Nanobody variants against an EfeO-type cupredoxin-like protein

Our target is a bacterial EfeO-type cupredoxin-like domain-containing protein: MFKLLVPLLFIALQAHAADNEIQLVIRDHRFSPAEVRVPAGQKIKLQIHNQDATPEEFESHELNREKVIPGGAKATIYIGPLKAGRYPFFGEFNEKTARGVVIAE

Our starting nanobody, numbered sequentially along its chain, is: QWQLVESGGGLVQAGGSLRLSCTASGFIFSEVDFGWYRQTAGNEREWVAFIYVDGEAGYADSVKGRFTISRDNAKNTVYLQMNSLKPEDTAVYYCAALEIKTDKFRFYWGQGTPVTVSS

Folding the sequences together gives this model.
């Protein structure tokens, strides 16, 4: 009975969890994480949870997406498949702080 | 000038159903997003459901599959159909309105309607 079977299963699970679903949080008028790394060439599900009491927006010209997320709410945004590159996004209601970038690689 | 009036709250046994209504006035209803929030004593208001002007809806995980939000633009009314109610759903339920113009927003609250789910 192999100790290696347990580590091998964890490795396999990590490979299968090469994730097409990314969690993004809005709190204190900031996105977290601010750098969102995704595999290029794949469709990605962004699950955005606004933990602030005020509404915010996920807006990106480069991703062609614009969605208001009310206070406390969750929203889903699909992006890609993307070419390798950098895709900035921001929140219109707090542009100075609510910023980030999707990095496809 | 604006008004959000909730109704339909009350006492119901676990497993039962209630339909909450929120009638809005003083808004251009078709241009406003609406939601339901709930609050228990000593806690912050919790988002329950939201409906956009285009009819797209979102739900908190705790209510998905049990609650349905809808809007009737002809009646200026937002509904929350609550099925399979649990004691944990006991709260004061608030209608909320989100009005967005350009890069500004206003968020409005109703006075709340109490819901009690008995076990």

Every structure and every verdict on binding here is a computed prediction, and none has been checked by experiment.

We begin with four swaps in the binder: Y52G, L98F, T102S and D103M. Tyr52, in CDR2, lies against the target's Lys67 and hydrogen-bonds to the backbone of its Val68. In CDR3, Leu98 meets target Pro55, while Asp103 touches target Glu92 and Thr102 just brushes it. This variant ranks far worse than the start, and it cannot be placed reliably on the target. Glycine removes the whole tyrosine side chain, a plausible cause, though any of the four swaps could contribute.

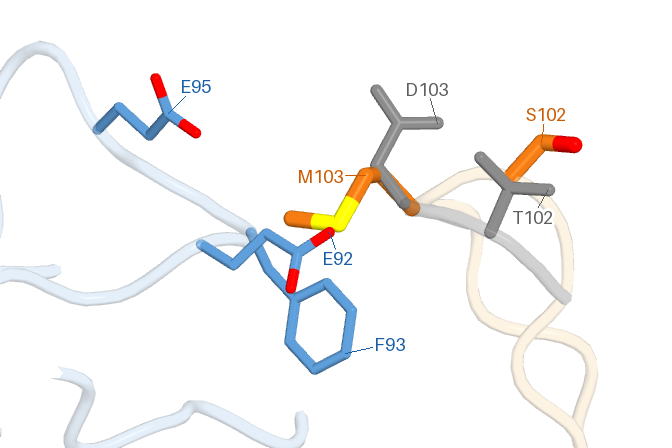
D103M and T102S are overlaid on the earlier pose near target Glu92, Phe93 and Glu95, with old side chains gray, new ones orange and target residues blue. These views use one predicted model apiece and draw its polar contacts as dashes; the text counts only contacts that most of the models share.

The start remains the current lead, and we try Y52D with D103S, changing the residue against target Lys67 and Val68 and the one against target Glu92. The result is expected to be a much weaker binder, with no dependable pose. An aspartate near a lysine sounds attractive, but it probably cannot replace the reach and surface of a ring.

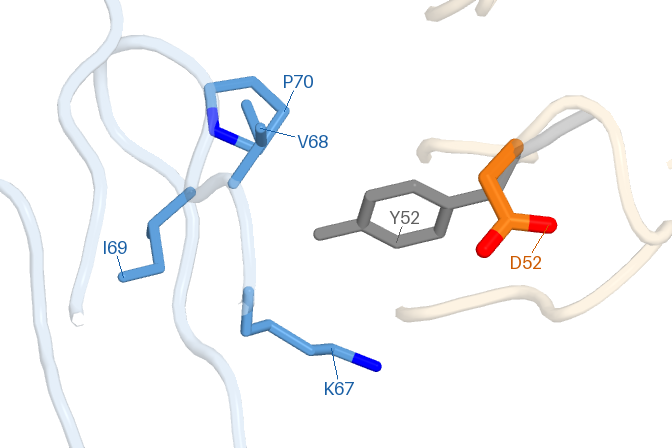
Y52D is laid onto the earlier pose beside target Lys67 and Val68.

Now take Y52W with F105D. Besides the tyrosine at target Lys67 and Val68, this changes Phe105 in CDR3, which rests on target Thr54, Pro55 and Phe93. The pair comes out far behind in the prediction, and its placement is uncertain. Tryptophan may be too bulky, and burying a charge against proline and phenylalanine is generally costly.

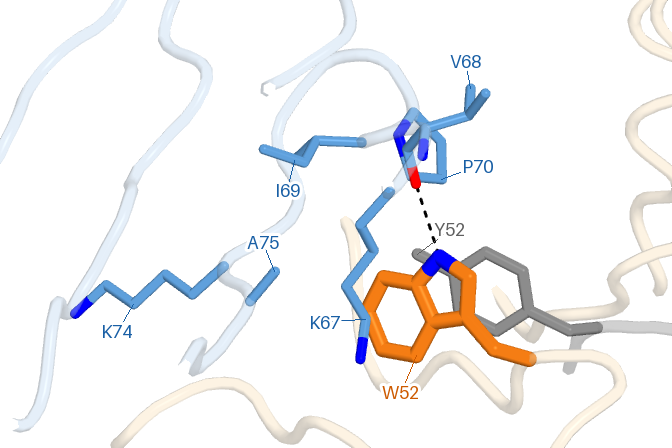
Y52W appears with target Lys67, Val68, Pro70 and their neighbors.

The next variant combines Y52G, E56D, L98Y and K104R. Glu56 forms a salt bridge with target Lys67, the lysine that Tyr52 leans on; Leu98 covers target Pro55, and Lys104 grazes target Phe93. Together these swaps are predicted to be strongly deleterious. No trustworthy complex emerges, but removing the ring and shortening the acid could loosen the hold on that lysine.

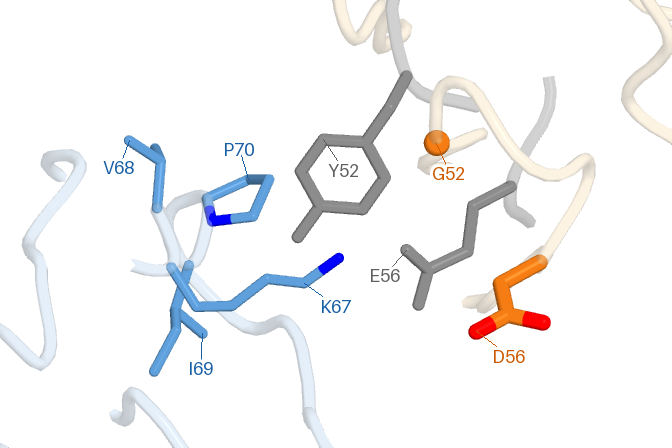
Y52G and E56D are shown near target Lys67 and Val68.

What about Y52H with D103S? Again we are changing the contacts with target Lys67, Val68 and Glu92. This ranks far worse, with no settled binding position. Histidine keeps a ring and can hydrogen-bond, but it may be too short to reach the target's backbone.

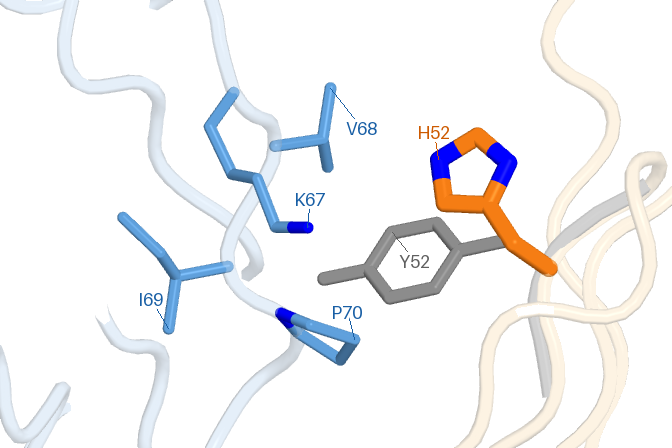
Y52H is superimposed on the earlier pose by target Lys67 and Val68.

Consider F50T with D103E. Phe50, in CDR2, sits on target Pro70, and Asp103 on target Glu92. The prediction puts this variant far behind the current lead. Thr50 only skims target Pro70 and Ala73, while Glu103 presses its negative charge close to that of Glu92. Lost packing and repulsion probably both play a part.

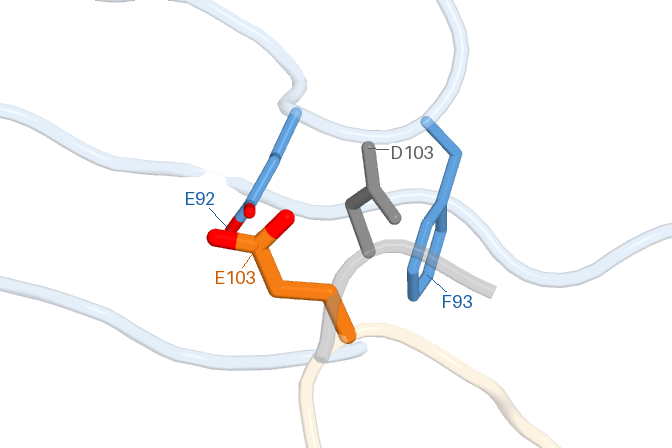
D103E is drawn with target Glu92 and Phe93.

Within CDR3, we pair T102H with F105V. The threonine lightly touches target Glu92, and the phenylalanine spans target Thr54, Pro55 and Phe93. This variant is expected to be a weaker binder. His102 finds no lasting partner, and Val105 reaches only Phe93. The binder's Leu98 picks up target Val68, but its Asp103 loses Glu92. Valine seems too small to cover the patch.

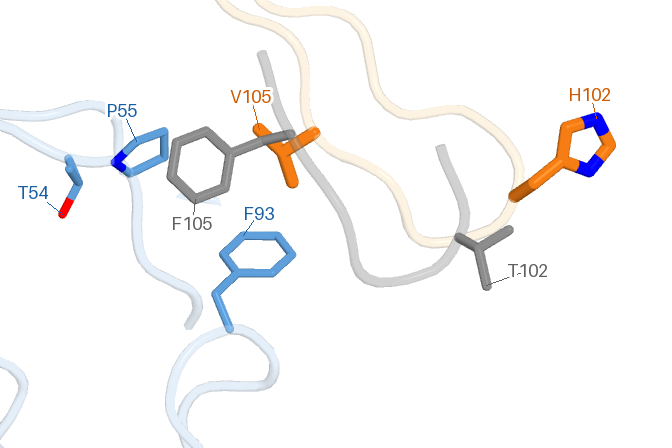
F105V and T102H appear with target Thr54, Pro55 and Phe93.

Next come Y52F and L98R, at the tyrosine bonded to the backbone of target Val68 and the leucine on target Pro55. The variant ranks far worse and gives no reliable pose. Phenylalanine lacks the hydroxyl that presumably makes that bond, and arginine brings charge to a nonpolar spot; we cannot separate the two effects.

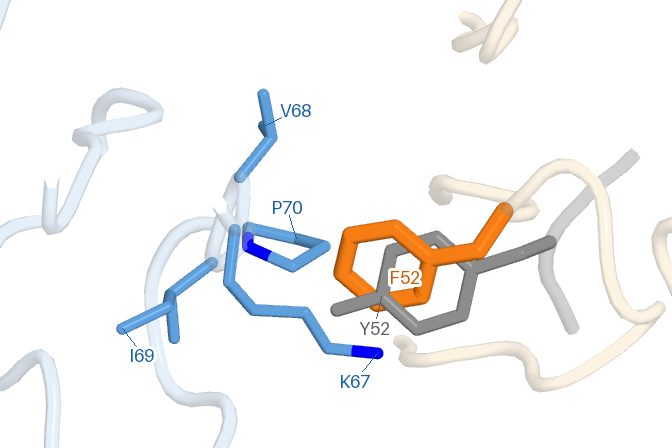
Y52F is shown beside target Lys67 through Pro70.

Y52I with F105T replaces both the ring at target Lys67 and Val68 and the ring at target Thr54, Pro55 and Phe93. A much weaker binder is predicted, with its position unresolved. These short, branched side chains probably leave both surfaces poorly covered.

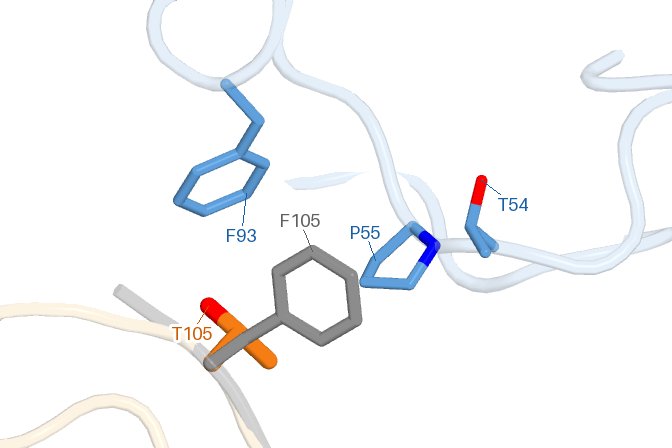
F105T is laid onto the earlier pose near target Thr54, Pro55 and Phe93.

Still working from the start, we make G58L and D103K. Gly58, in CDR2, has no regular contact with the target, and Asp103 lies against target Glu92. This variant comes out ahead in the prediction. Leu58 now reaches target Ala75. Lys103 lies along target Glu92 and Glu95, making a backbone hydrogen bond to the first and a salt bridge with the second. Added nonpolar contact and a better charge match could each help, and both swaps carry forward into the current lead.

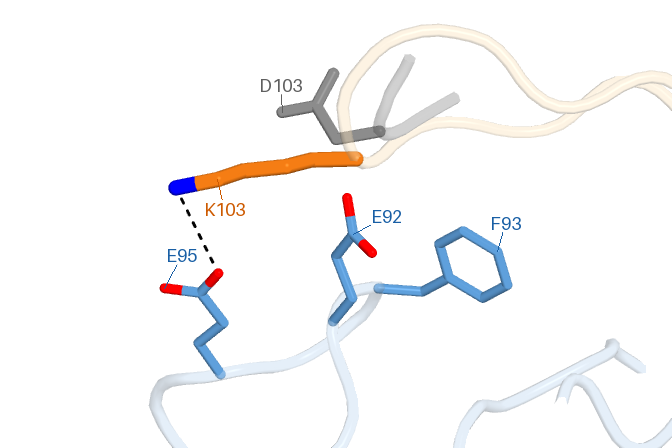
D103K is drawn with target Glu92, Phe93 and Glu95.

On that background we try V53K and T102N. Val53, in CDR2, has no stable partner on the target, and Thr102 only brushes target Glu92. The pair is predicted to be beneficial. Neither new residue holds a contact, so the contacts do not explain the gain. Both swaps join the current lead.

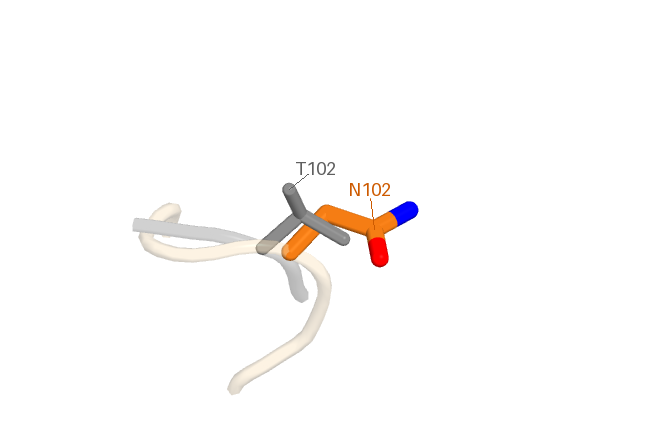
T102N is shown with no target residue close enough to draw.

Now we combine Y52I, E56D, K104M and F105Y. Tyr52 engages target Lys67 and Val68, Glu56 pairs with that lysine, Lys104 grazes target Phe93, and Phe105 covers target Thr54, Pro55 and Phe93. The variant ranks far worse than the current lead, and no clear pose is found. Disturbing the hold on Lys67 and Val68 is a reasonable suspect, given the earlier variants at position 52.

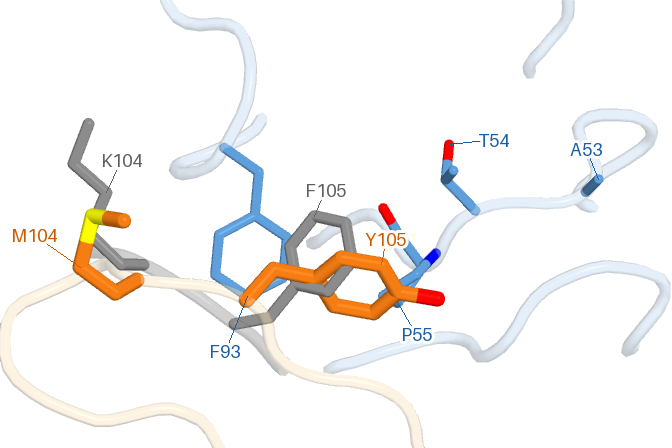
F105Y and K104M are overlaid on the earlier pose near target Thr54, Pro55 and Phe93.

F50V with F105M exchanges two phenylalanines, one on target Pro70 and the other on target Thr54, Pro55 and Phe93. This is predicted to be strongly deleterious. Val50 still meets Pro70, and Met105 reaches target Pro55, Val68 and Phe93, but other contacts change. The binder's framework Tyr37 loses its hydrogen bond to the backbone of target Gly71, its Trp47 trades target Gly72 for Pro70, and its Leu98 leaves Pro55. The rings may help to seat the whole interface.

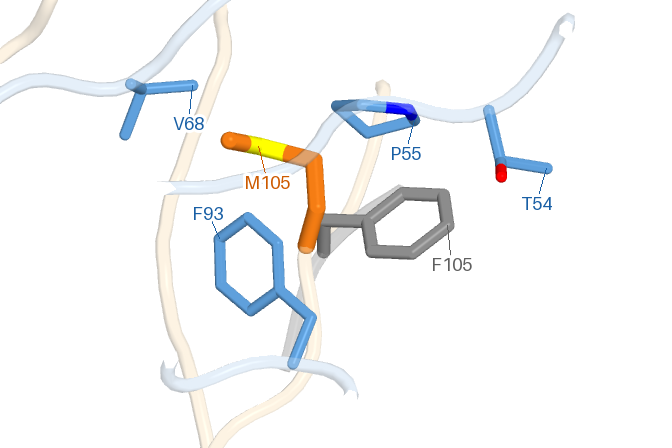
F105M appears among target Thr54, Pro55, Val68 and Phe93.

Then we have L58M and L98F, at the leucines touching target Ala75 and Pro55 respectively. The variant falls far behind in the prediction and has no convincing placement. Both swaps keep a hydrophobic side chain, so shape or flexibility is the likelier problem.

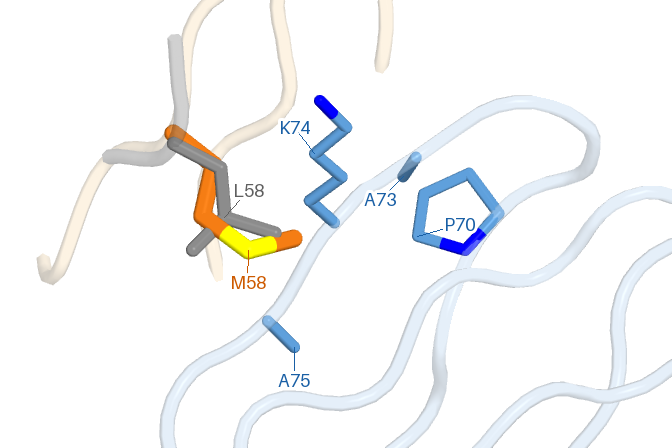
L58M is shown with target Pro70, Ala73, Lys74 and Ala75.

Suppose we pair L98F with I100V instead. Leu98 rests on target Pro55, and Ile100 lies against target Val68 and Phe93. This variant is expected to be a much weaker binder. Phe98 spreads across Pro55, Val68 and Phe93, while Val100 keeps only Phe93. The binder's Tyr37 loses its bond to target Gly71, and its Phe105 loses target Thr54. The larger ring may be gaining contacts at its neighbors' expense.

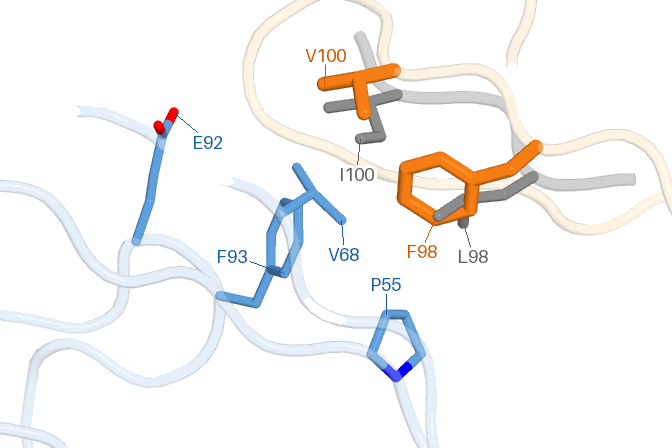
L98F and I100V are drawn with target Pro55, Val68 and Phe93.

Our next variant carries D33Y, K53L, F105Y and F107E. Of the old residues, only Phe105 consistently touches the target, at Thr54, Pro55 and Phe93; Asp33 in CDR1, Lys53 in CDR2 and Phe107 in CDR3 do not. The combination ranks better. Tyr33 now lies on target Val68, and Glu107 on Pro55. Tyr105 keeps Pro55 and Phe93 but gives up Thr54, and Leu53 makes no lasting contact. Wider coverage of this nonpolar surface probably helps, and all four swaps pass into the current lead.

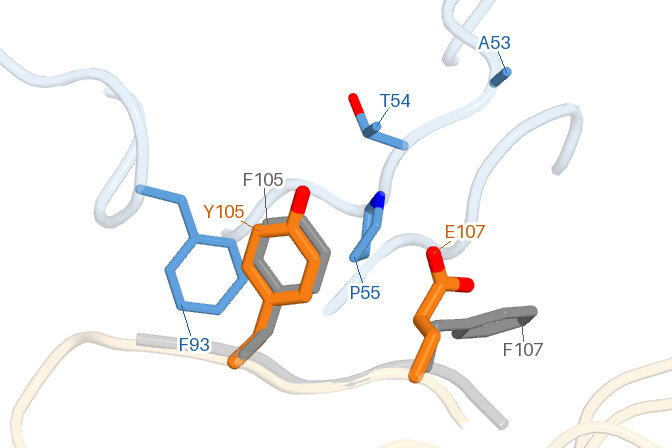
F105Y and F107E appear beside target Ala53, Thr54, Pro55 and Phe93.

From there we make F50N, Y52Q, K104V and Y105L. Phe50 sits on target Pro70, Tyr52 on target Lys67 and Val68, and Tyr105 on target Pro55 and Phe93, with Lys104 just reaching the latter. The prediction places this variant far behind. Yet Asn50 and Leu105 keep their partners, and Gln52 retains both Lys67 and the backbone hydrogen bond. Val104 has no steady contact, and neither Gln52 nor the binder's Ile100 packs against Val68. Smaller side chains can touch the same residues, but they probably bury less surface than the rings do.

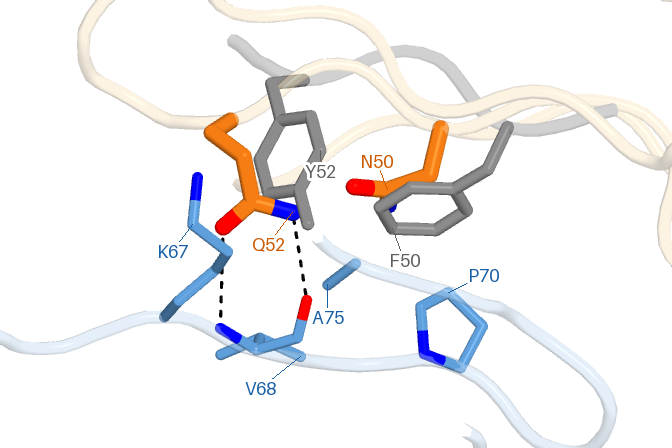
Y52Q and F50N are shown with target Lys67, Val68, Pro70 and Ala75.

Y33D with E107F restores two starting residues, replacing the tyrosine on target Val68 and the glutamate on target Pro55. This is predicted to be deleterious. Asp33 only grazes Val68 and Phe107 holds no contact, although the binder's Leu98 now reaches Val68. So at least one of Tyr33 and Glu107 appears to contribute to the current lead.

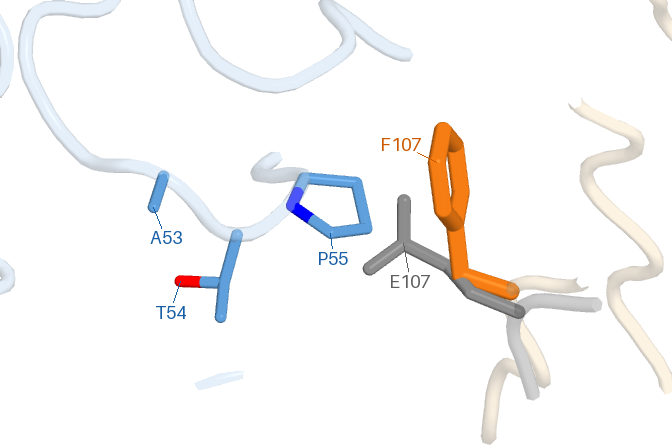
E107F is drawn near target Ala53, Thr54 and Pro55.

Now take Y105F with E107Q, where both old residues touch target Pro55 and the tyrosine also meets target Phe93. The pair is predicted to be about neutral, and the current lead stays. Phe105 keeps those partners and regains target Thr54, while Gln107 only skims Pro55. Unless the effects cancel, neither the hydroxyl at 105 nor the charge at 107 seems to matter much.

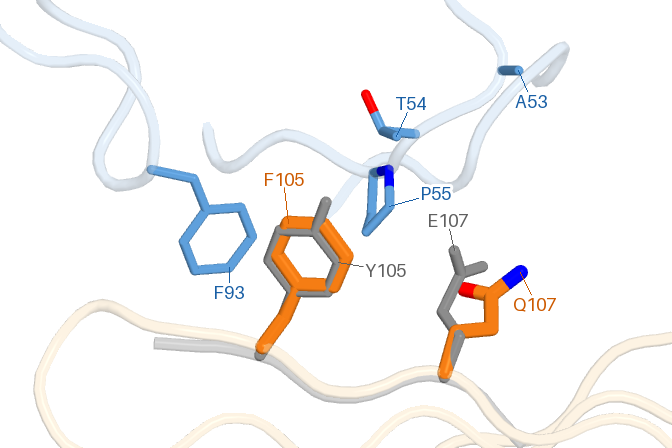
Y105F and E107Q appear with target Thr54, Pro55 and Phe93.

The best design overall therefore carries D33Y, V53L, G58L, T102N, D103K, F105Y and F107E. It ranks far better than the start, and its interface is predicted with confidence. Here is its sequence: QWQLVESGGGLVQAGGSLRLSCTASGFIFSEVYFGWYRQTAGNEREWVAFIYLDGEALYADSVKGRFTISRDNAKNTVYLQMNSLKPEDTAVYYCAALEIKNKKYREYWGQGTPVTVSS

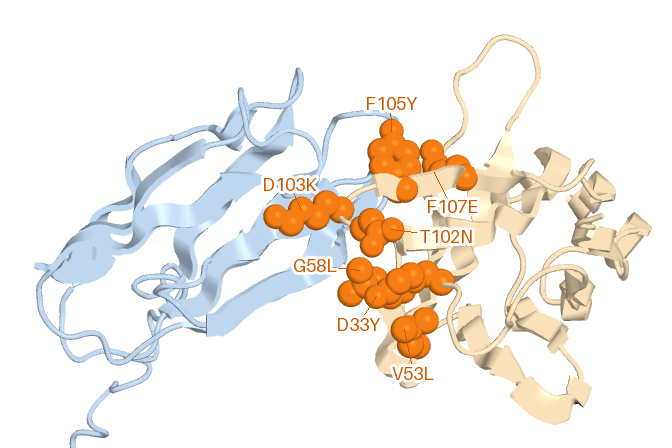
The whole final complex shows the target in pale blue and the binder in pale orange, with side chains that differ from the start as orange spheres.

So what does this target want from a binder? The predictions favor broad, well-fitted coverage of its Pro55, Val68, Pro70 and Phe93. On the binder, that means phenylalanine at 50, leucine at 98, isoleucine at 100, and phenylalanine or tyrosine at 105. Tyr33 and Glu107 together extend that coverage, and glutamine appears acceptable at 107. Tyrosine is favored at 52, where it combines packing with a hydrogen bond to the target's backbone. Every variant that replaces it ranks far worse, although each also carries other swaps.

Around this core, the favored design keeps salt bridges from binder Glu56 and Asp61 to target Lys67 and Lys74, with framework Tyr37 and Trp47 holding the target's Gly71 to Ala73 stretch. Leucine at 58, on target Ala75, and lysine at 103, by the target's acidic loop, are favored as a pair, though the lysine's salt bridge with Glu95 is absent from the final model.

The predictions argue against combinations that shrink the binder's rings at 50, 52 or 105, put something bulkier or charged at 98, or push an acid toward target Glu92. A swap that gains a contact can cost others nearby, so judge it by what happens across the whole predicted interface.